Researcher: How does a nanobody grip helices where small alanines lie among charged side chains? That is the problem on this valine--tRNA ligase from Enterobacteriaceae.

The target: MTKIIDGAELLIPMAGLINKDDELARLAKEVAKIEGEISRIENKLSNEGFVARAPEAVIAKEREKLDGYAEAKAKLIEQQAVIAAL

The starting nanobody: QVQLQESGGGLVQPGGSLRLSCAASGSLASINQVGWYRQDPGKGRELVALITKSGSTTYAGSVKGRFTISRDNAKNTVYLEMSSLKPEDTAVYYCNAVRYSDDDSGNVFWGQGTQVTVSS

Predicted starting complex, target first:
């Protein structure tokens, strides 16, 4: 199973089965959702009152979420580039 | 239905500059993403730059620092400002727009492309 999965043979059948425009639209929608989450966190962290009063651990968790969302967004954009190239 | 028209391509010397335009037939405000891709004969399309509705931008590593994508909603146009052009930037450049809605899939639009040639 895994040996067959990692070859060009697998990519070729998937390319024939995927509606590329549907996948590009789906990925763009996911990017927009993540950008909304990133914006919420950035607004919170730019609030001087919140940063001054919140426990250091709470601020650290917000930064960790931001890093996670930034990574997820980058992966989705990379997937868009792959699909667009097919 | 959105139609995309690229313009601004041409022949330019290495080190030169060009600005590509992608004019949309409808409101850009309804478009969730616009991207520039490029393609050499015999190669697949390569993402060059992408701008989201929020204004966030992403660039291919090979063009970062040299190219800038921007959008002007009042003119329904997305731009690719290209500077310090190299022969490796020679390609057909395509504009791509993505719009998603509640009830559909496949709201993706491509222009016909504009040729950029960087040569002595």
């Amino acid at each position: 199973m895994t040996k067959i999965i990692d070859g060009a043979e697998l990519l070729i059948p998937m390319a024939g089965l995927i509606n590329k425009d549907d996948e590009l639209a789906r990925l763009a929608k996911e990017v927009a959702k993540i950008e909304g989450e990133i914006s919420r966190i950035e607004n919170k962290l730019s609030n001087e009152g919140f940063v001054a009063r919140a426990p250091e651990a709470v601020i650290a968790k917000e930064r960790e979420k931001l890093d996670g969302y930034a990574e997820a967004k980058a992966k989705l954009i990379e997937q868009q580039a792959v699909i667009a190239a097919l | 239905q959105v139609q995309l028209q690229e313009s601004g391509g041409g022949l330019v010397q290495p080190g030169g500059s060009l600005r590509l335009s992608c004019a949309a037939s409808g409101s850009l405000a309804s478009i969730n993403q616009v991207g520039w891709y490029r393609q050499d004969p015999g190669k697949g399309r390569e993402l060059v730059a992408l701008i989201t509705k929020s204004g966030s931008t992403t660039y291919a590593g090979s063009v970062k620092g040299r190219f800038t994508i921007s959008r002007d909603n009042a003119k329904n146009t997305v731009y690719l400002e290209m500077s310090s052009l190299k022969p490796e930037d020679t390609a057909v450049y395509y504009c791509n727009a993505v719009r998603y809605s509640d009830d559909d899939s496949g709201n993706v639009f491509w222009g016909q492309g504009t040729q950029v040639t960087v040569s002595s």

Modeller: Alanines offer little to hold, so the fit must be close while accommodating the charges nearby. Every structure and effect here comes from a model's assessment of the interface, not from measurement. Numbering is sequential along each chain, and residues are the nanobody's unless marked as the target's. Each design builds on the reference, the best so far, and replaces it only by improving on it.

Researcher: What about tryptophan in place of Thr58, arginine in place of Val98 and asparagine in place of Ser105?

Modeller: The design is predicted to bind far worse, with no reliable pose. Thr58 lay against target Ile77, and Val98 against target Ala25 and Ala28, nonpolar spots that may not accept such bulk or charge.

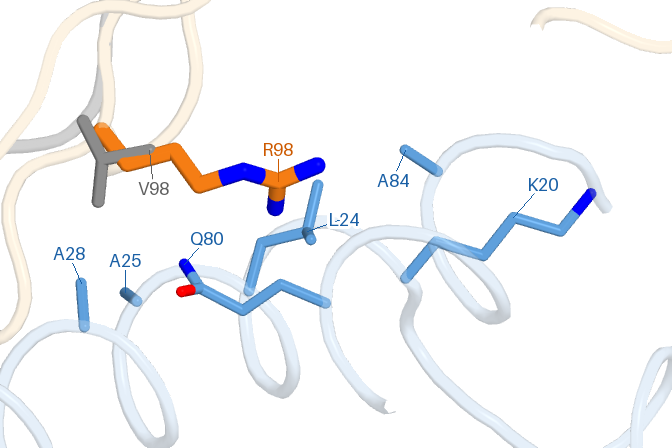
Arginine (orange) in place of Val98 (gray), overlaid on the reference pose near target Ala25 and Ala28 (blue). Here and below, any dashes link polar atoms that lie close in one sampled model; the description keeps to bonds found in a majority of the models.

Researcher: Asparagine in place of Ser54, with glutamine in place of Gly106?

Modeller: Predicted binding is essentially unchanged. Position 54 loses its hydrogen bond to target Glu35, which suggests that bond is dispensable.

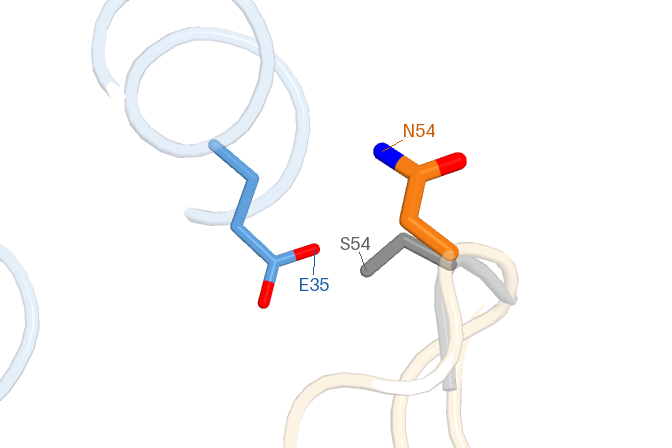
Asparagine in place of Ser54, beside target Glu35.

Researcher: Glycine in place of Gln33, arginine in place of Ser105 and histidine in place of Val108?

Modeller: The calculation strongly disfavors this and leaves the pose uncertain. Glycine cannot reproduce Gln33's hydrogen bond to target Gln80, and histidine may disturb the packing on target Asp21 and Leu24.

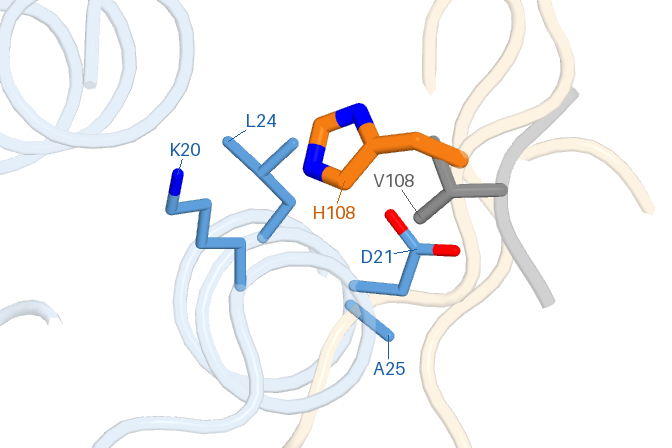
Histidine in place of Val108, overlaid on the reference pose near target Asp21 and Leu24.

Researcher: Histidine in place of Gln33, and glutamate in place of Tyr100?

Modeller: Binding is less likely, by the model. Both original residues covered target Ala28, where a carboxylate seems unsuitable, though no dependable pose shows this.

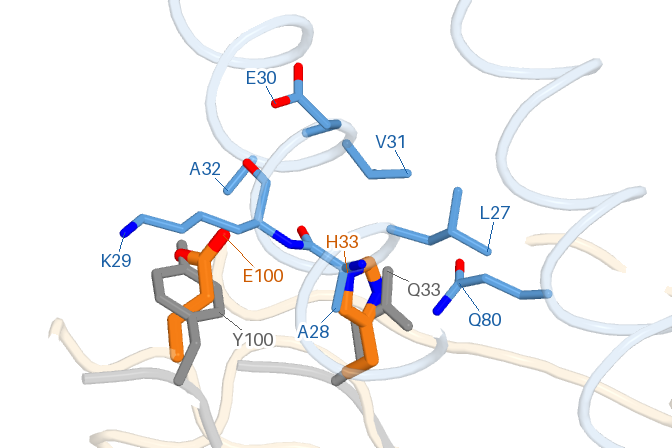
Histidine and glutamate at 33 and 100, overlaid on the reference pose near target Ala28 and Gln80.

Researcher: Aspartate in place of both Ser54 and Gly106?

Modeller: These mutations are predicted to destabilize the complex. The placement is uncertain, but target Glu35, formerly Ser54's partner, could repel the new acid.

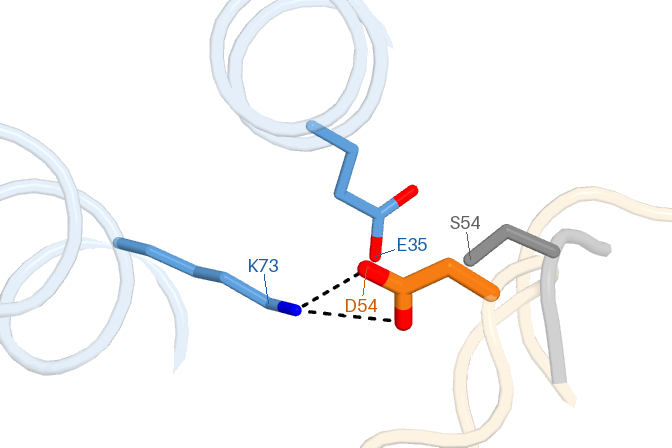
Aspartate in place of Ser54, with target Glu35 and Lys73.

Researcher: Leucine in place of both Val34 and Tyr100, with glycine in place of Ser54?

Modeller: The modelled interface improves greatly, and this becomes the reference. Leu100 still covers target Ala28 and Lys29, Gly54 bonds to target Glu35 through its backbone, and Leu34 makes no lasting contact. Arg45 gains backbone hydrogen bonds with target Ala84 and Ala85. Trp110 trades packing on target Ala84 for a bond to target Asp21, while Val108 leaves target Leu24. The nanobody may sit better overall, but no single mutation can take the credit.

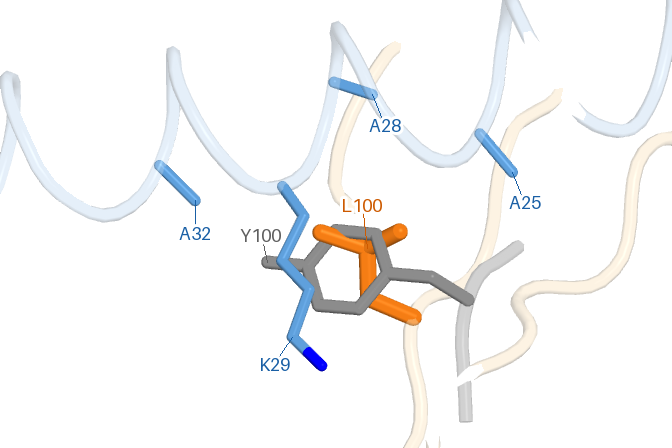
Leucine in place of Tyr100, with target Ala28 and Lys29.

Researcher: Lysine in place of Thr52, tyrosine in place of Lys53 and tryptophan in place of Asp104?

Modeller: Predicted binding is much worse, without a trustworthy pose. Thr52 both bonded to and rested against target Glu35, a fit that lysine may miss despite its complementary charge.

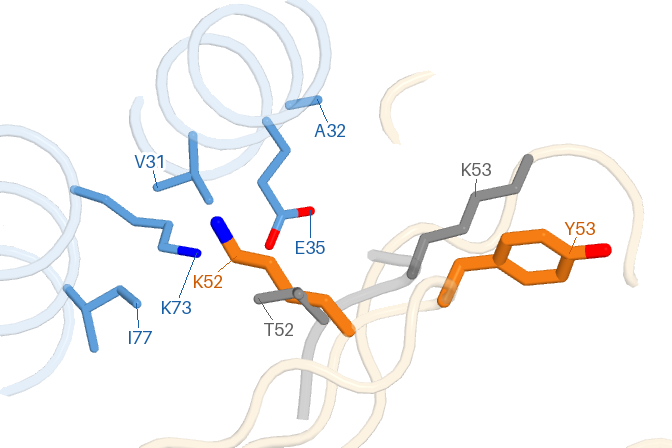
Lysine and tyrosine at 52 and 53, overlaid on the reference pose near target Glu35.

Researcher: Asparagine in place of Thr52, and arginine in place of Lys53?

Modeller: The calculation disfavors them. Asn52 bonds to target Glu35 and Ser39, but the nanobody shifts. Gln33 loses target Ala28 and Gln80, and Tyr37 loses target Ala84, apparently outweighing the contacts gained.

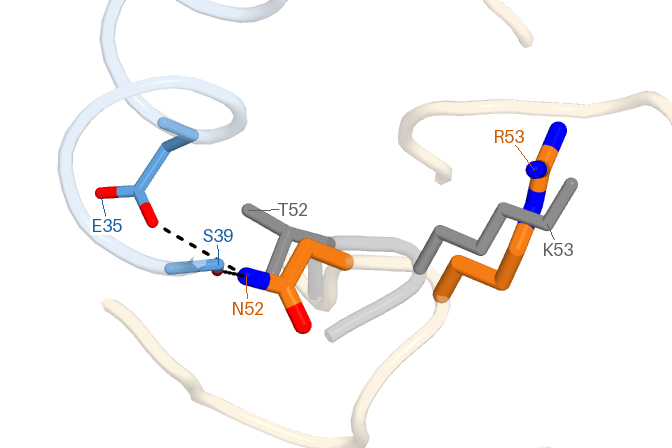
Asparagine and arginine at 52 and 53 near target Glu35 and Ser39, with the reference overlaid on the new pose.

Researcher: Asparagine in place of Gly54, glycine in place of Ser56 and phenylalanine in place of Leu100?

Modeller: The modelled interface deteriorates. Phe100 additionally reaches target Ala32, but that may not repay the hydrogen bonds lost from 54 and 56 to target Glu35 and Lys73.

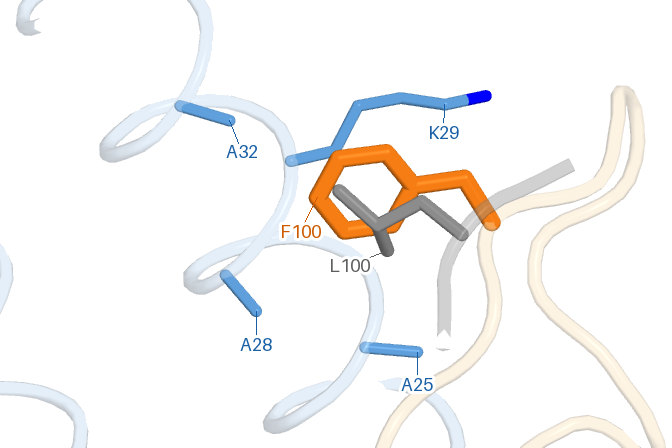
Phenylalanine in place of Leu100, with target Ala28, Lys29 and Ala32.

Researcher: Asparagine in place of Lys53, and tyrosine in place of Val98?

Modeller: This is far less likely to bind, by the model. Tyr98 still meets target Ala25 and Ala28, but Leu100 loses the latter, and Arg45 loses its bond to target Ala84. The ring may wedge the surfaces apart.

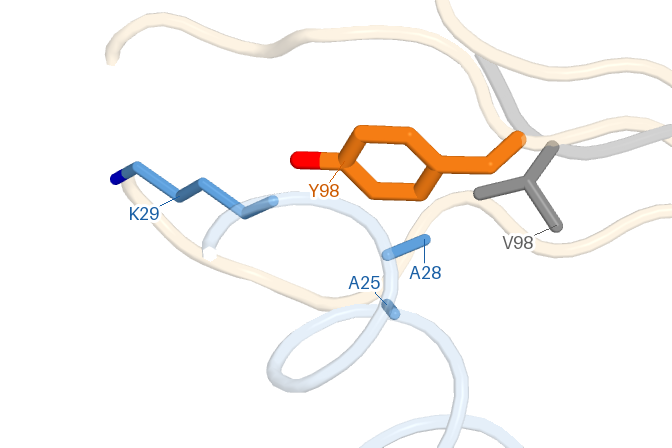
Tyrosine in place of Val98, with target Ala25 and Ala28.

Researcher: Asparagine in place of both Ser56 and Asp102, with tyrosine in place of Thr58?

Modeller: The prediction is about level, so the reference stays. Tyr58 keeps the contact with target Ile77, and position 56 switches from target Lys73 to Glu35. Gains and losses elsewhere seem to cancel.

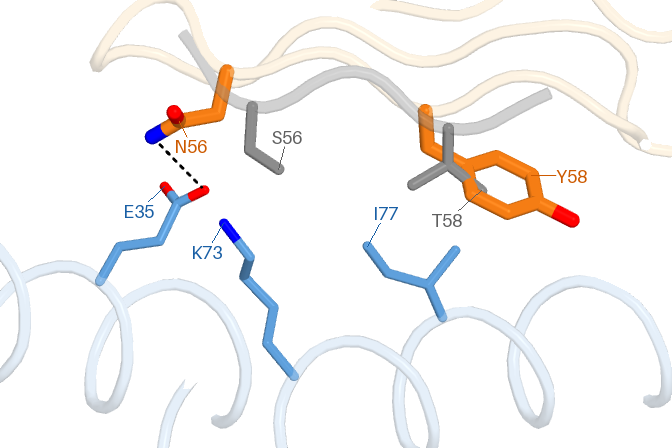
Asparagine and tyrosine at 56 and 58, with target Glu35, Lys73 and Ile77.

Researcher: Glycine in place of Ser56, and leucine in place of Thr58?

Modeller: They are predicted to destabilize the complex severely, leaving no clear pose. Glycine removes the hydroxyl facing target Lys73, and leucine may fit target Ile77 poorly.

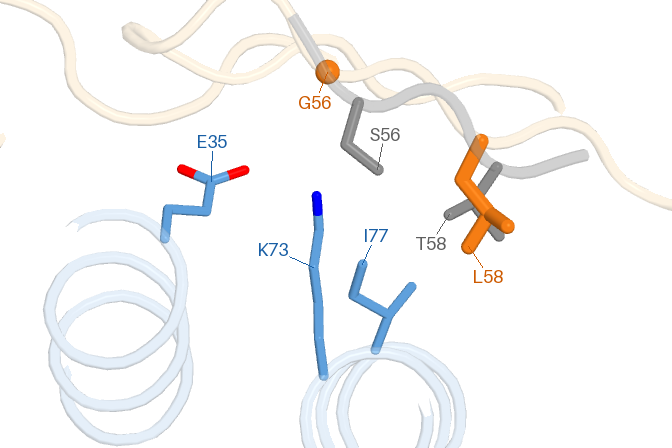
Glycine and leucine at 56 and 58, with target Lys73 and Ile77.

Researcher: Histidine in place of both Thr52 and Lys53, with methionine in place of Thr58?

Modeller: The calculation heavily disfavors this design and cannot place it reliably. Disturbing both threonine contacts, with target Glu35 and Ile77, is a plausible cause.

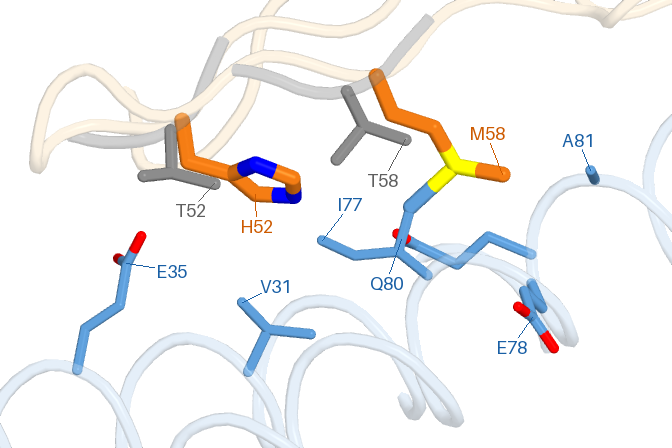
Histidine and methionine at 52 and 58, overlaid on the reference pose near target Glu35 and Ile77.

Researcher: Methionine in place of Ile31, and isoleucine in place of Val98?

Modeller: This is predicted to bind better and becomes the reference. With one extra carbon, Ile98 reaches target Leu24 while keeping target Ala25 and Ala28. That may explain the gain, although Met31, which has no consistent contact, could help indirectly.

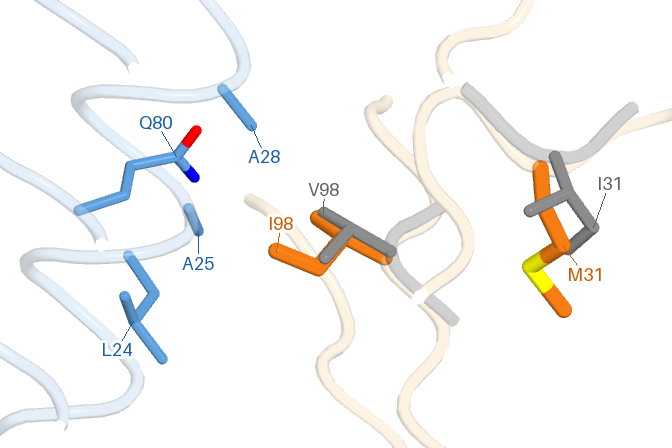
Methionine and isoleucine at 31 and 98, with target Leu24, Ala25 and Ala28.

Researcher: Tyrosine in place of both Gln33 and Lys53?

Modeller: The modelled interface deteriorates sharply. The nanobody adopts another pose, with Tyr33 against target Val58, Lys61 and Glu62. Perhaps the ring cannot fit where glutamine met target Ala28 and Gln80.

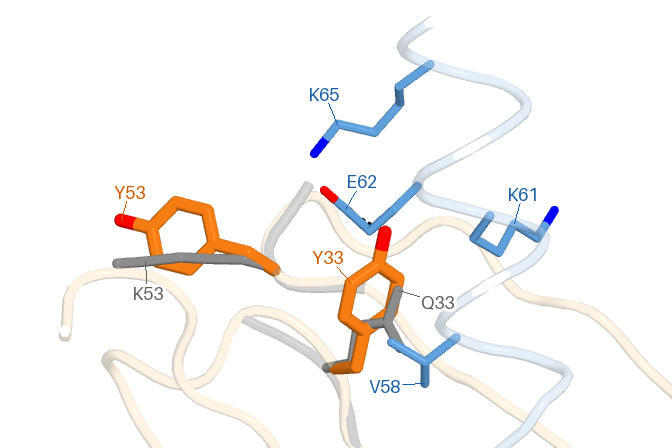
Tyrosines at 33 and 53, with target Val58, Lys61 and Glu62 and the reference overlaid on the new pose.

Researcher: Glutamine in place of Ile98, and isoleucine in place of Val108?

Modeller: Binding is much less likely, by the model. Contact with target Leu24 passes from 98 to 108, and Leu100 loses target Ala28. A polar amide is probably costly to bury against alanines.

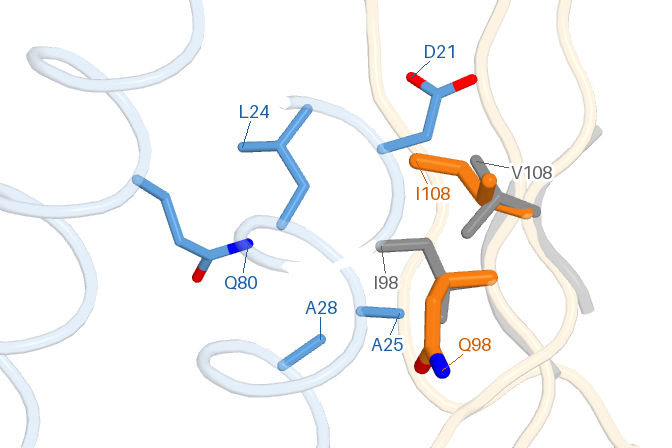
Glutamine and isoleucine at 98 and 108, with target Leu24, Ala25 and Ala28.

Researcher: Histidine in place of Gln33, and serine in place of Ile98?

Modeller: Predicted binding is far worse, and the pose is unresolved. Both positions met target Ala28, and small, polar serine presumably cannot replace isoleucine's packing.

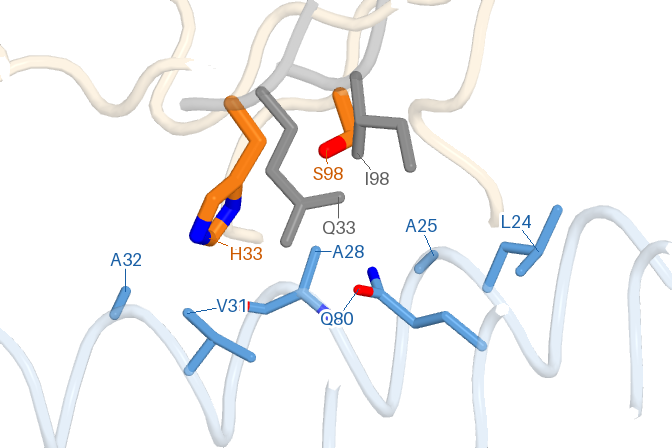
Histidine and serine at 33 and 98, with target Leu24, Ala28 and Gln80.

Researcher: Proline in place of Gly54, and arginine in place of Ser56?

Modeller: The calculation shows little difference. Pro54 rests on target Glu35, while Arg56 forms salt bridges with target Glu35 and Glu42 and bonds to target Ser39. Repulsion from target Lys73 may offset these gains.

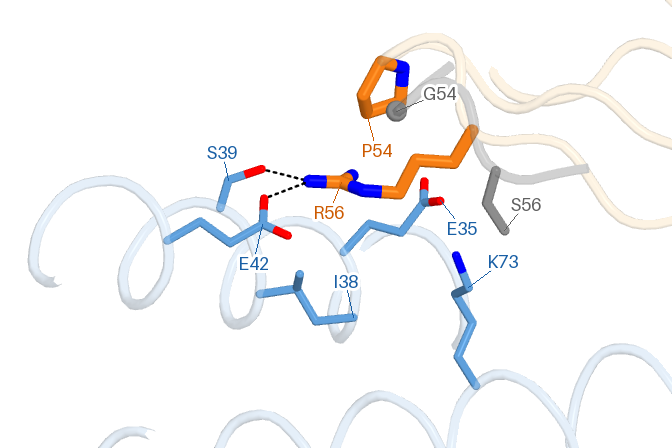
Proline and arginine at 54 and 56, with target Glu35, Glu42 and Lys73.

Researcher: Which design is best overall?

Modeller: The one carrying Met31, Leu34, Gly54, Ile98 and Leu100. It is predicted to bind far better than the start, with a confidently modelled interface.

Its sequence: QVQLQESGGGLVQPGGSLRLSCAASGSLASMNQLGWYRQDPGKGRELVALITKGGSTTYAGSVKGRFTISRDNAKNTVYLEMSSLKPEDTAVYYCNAIRLSDDDSGNVFWGQGTQVTVSS

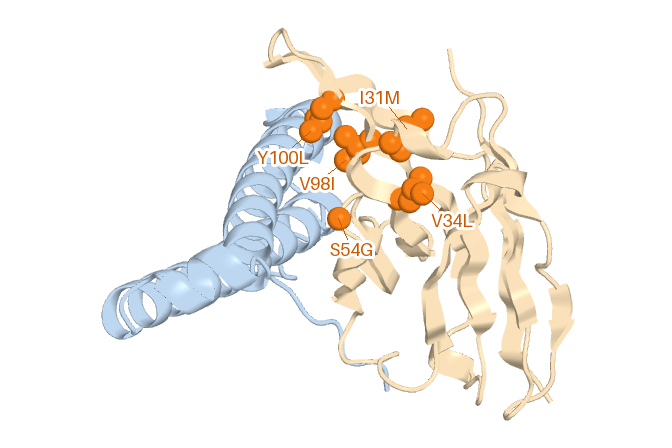
The final complex, with the target pale blue, the nanobody pale orange and mutated side chains as orange spheres.

Researcher: What does this target want from a binder?

Modeller: The predictions favor medium aliphatic side chains at 98 and 100, over the patch around target Leu24, Ala25 and Ala28. They favor keeping Gln33 for target Gln80, Thr52 for target Glu35, and threonine at 58 for target Ile77, though tyrosine appears tolerated there. Position 54 can be glycine, while 56 seems to need a side chain that forms hydrogen bonds.

Around these, Asp104 pairs with target Lys29, Val108 and Trp110 meet target Asp21, and the framework's Tyr37, Arg45 and Leu47 hold the alanines near the target's end.

The calculations disfavor designs with polar or aromatic residues at 98, replacements at 33 or 52, glycine at 56, or acids at 54 or 100. Because the mutations came in groups, each of these preferences remains an inference.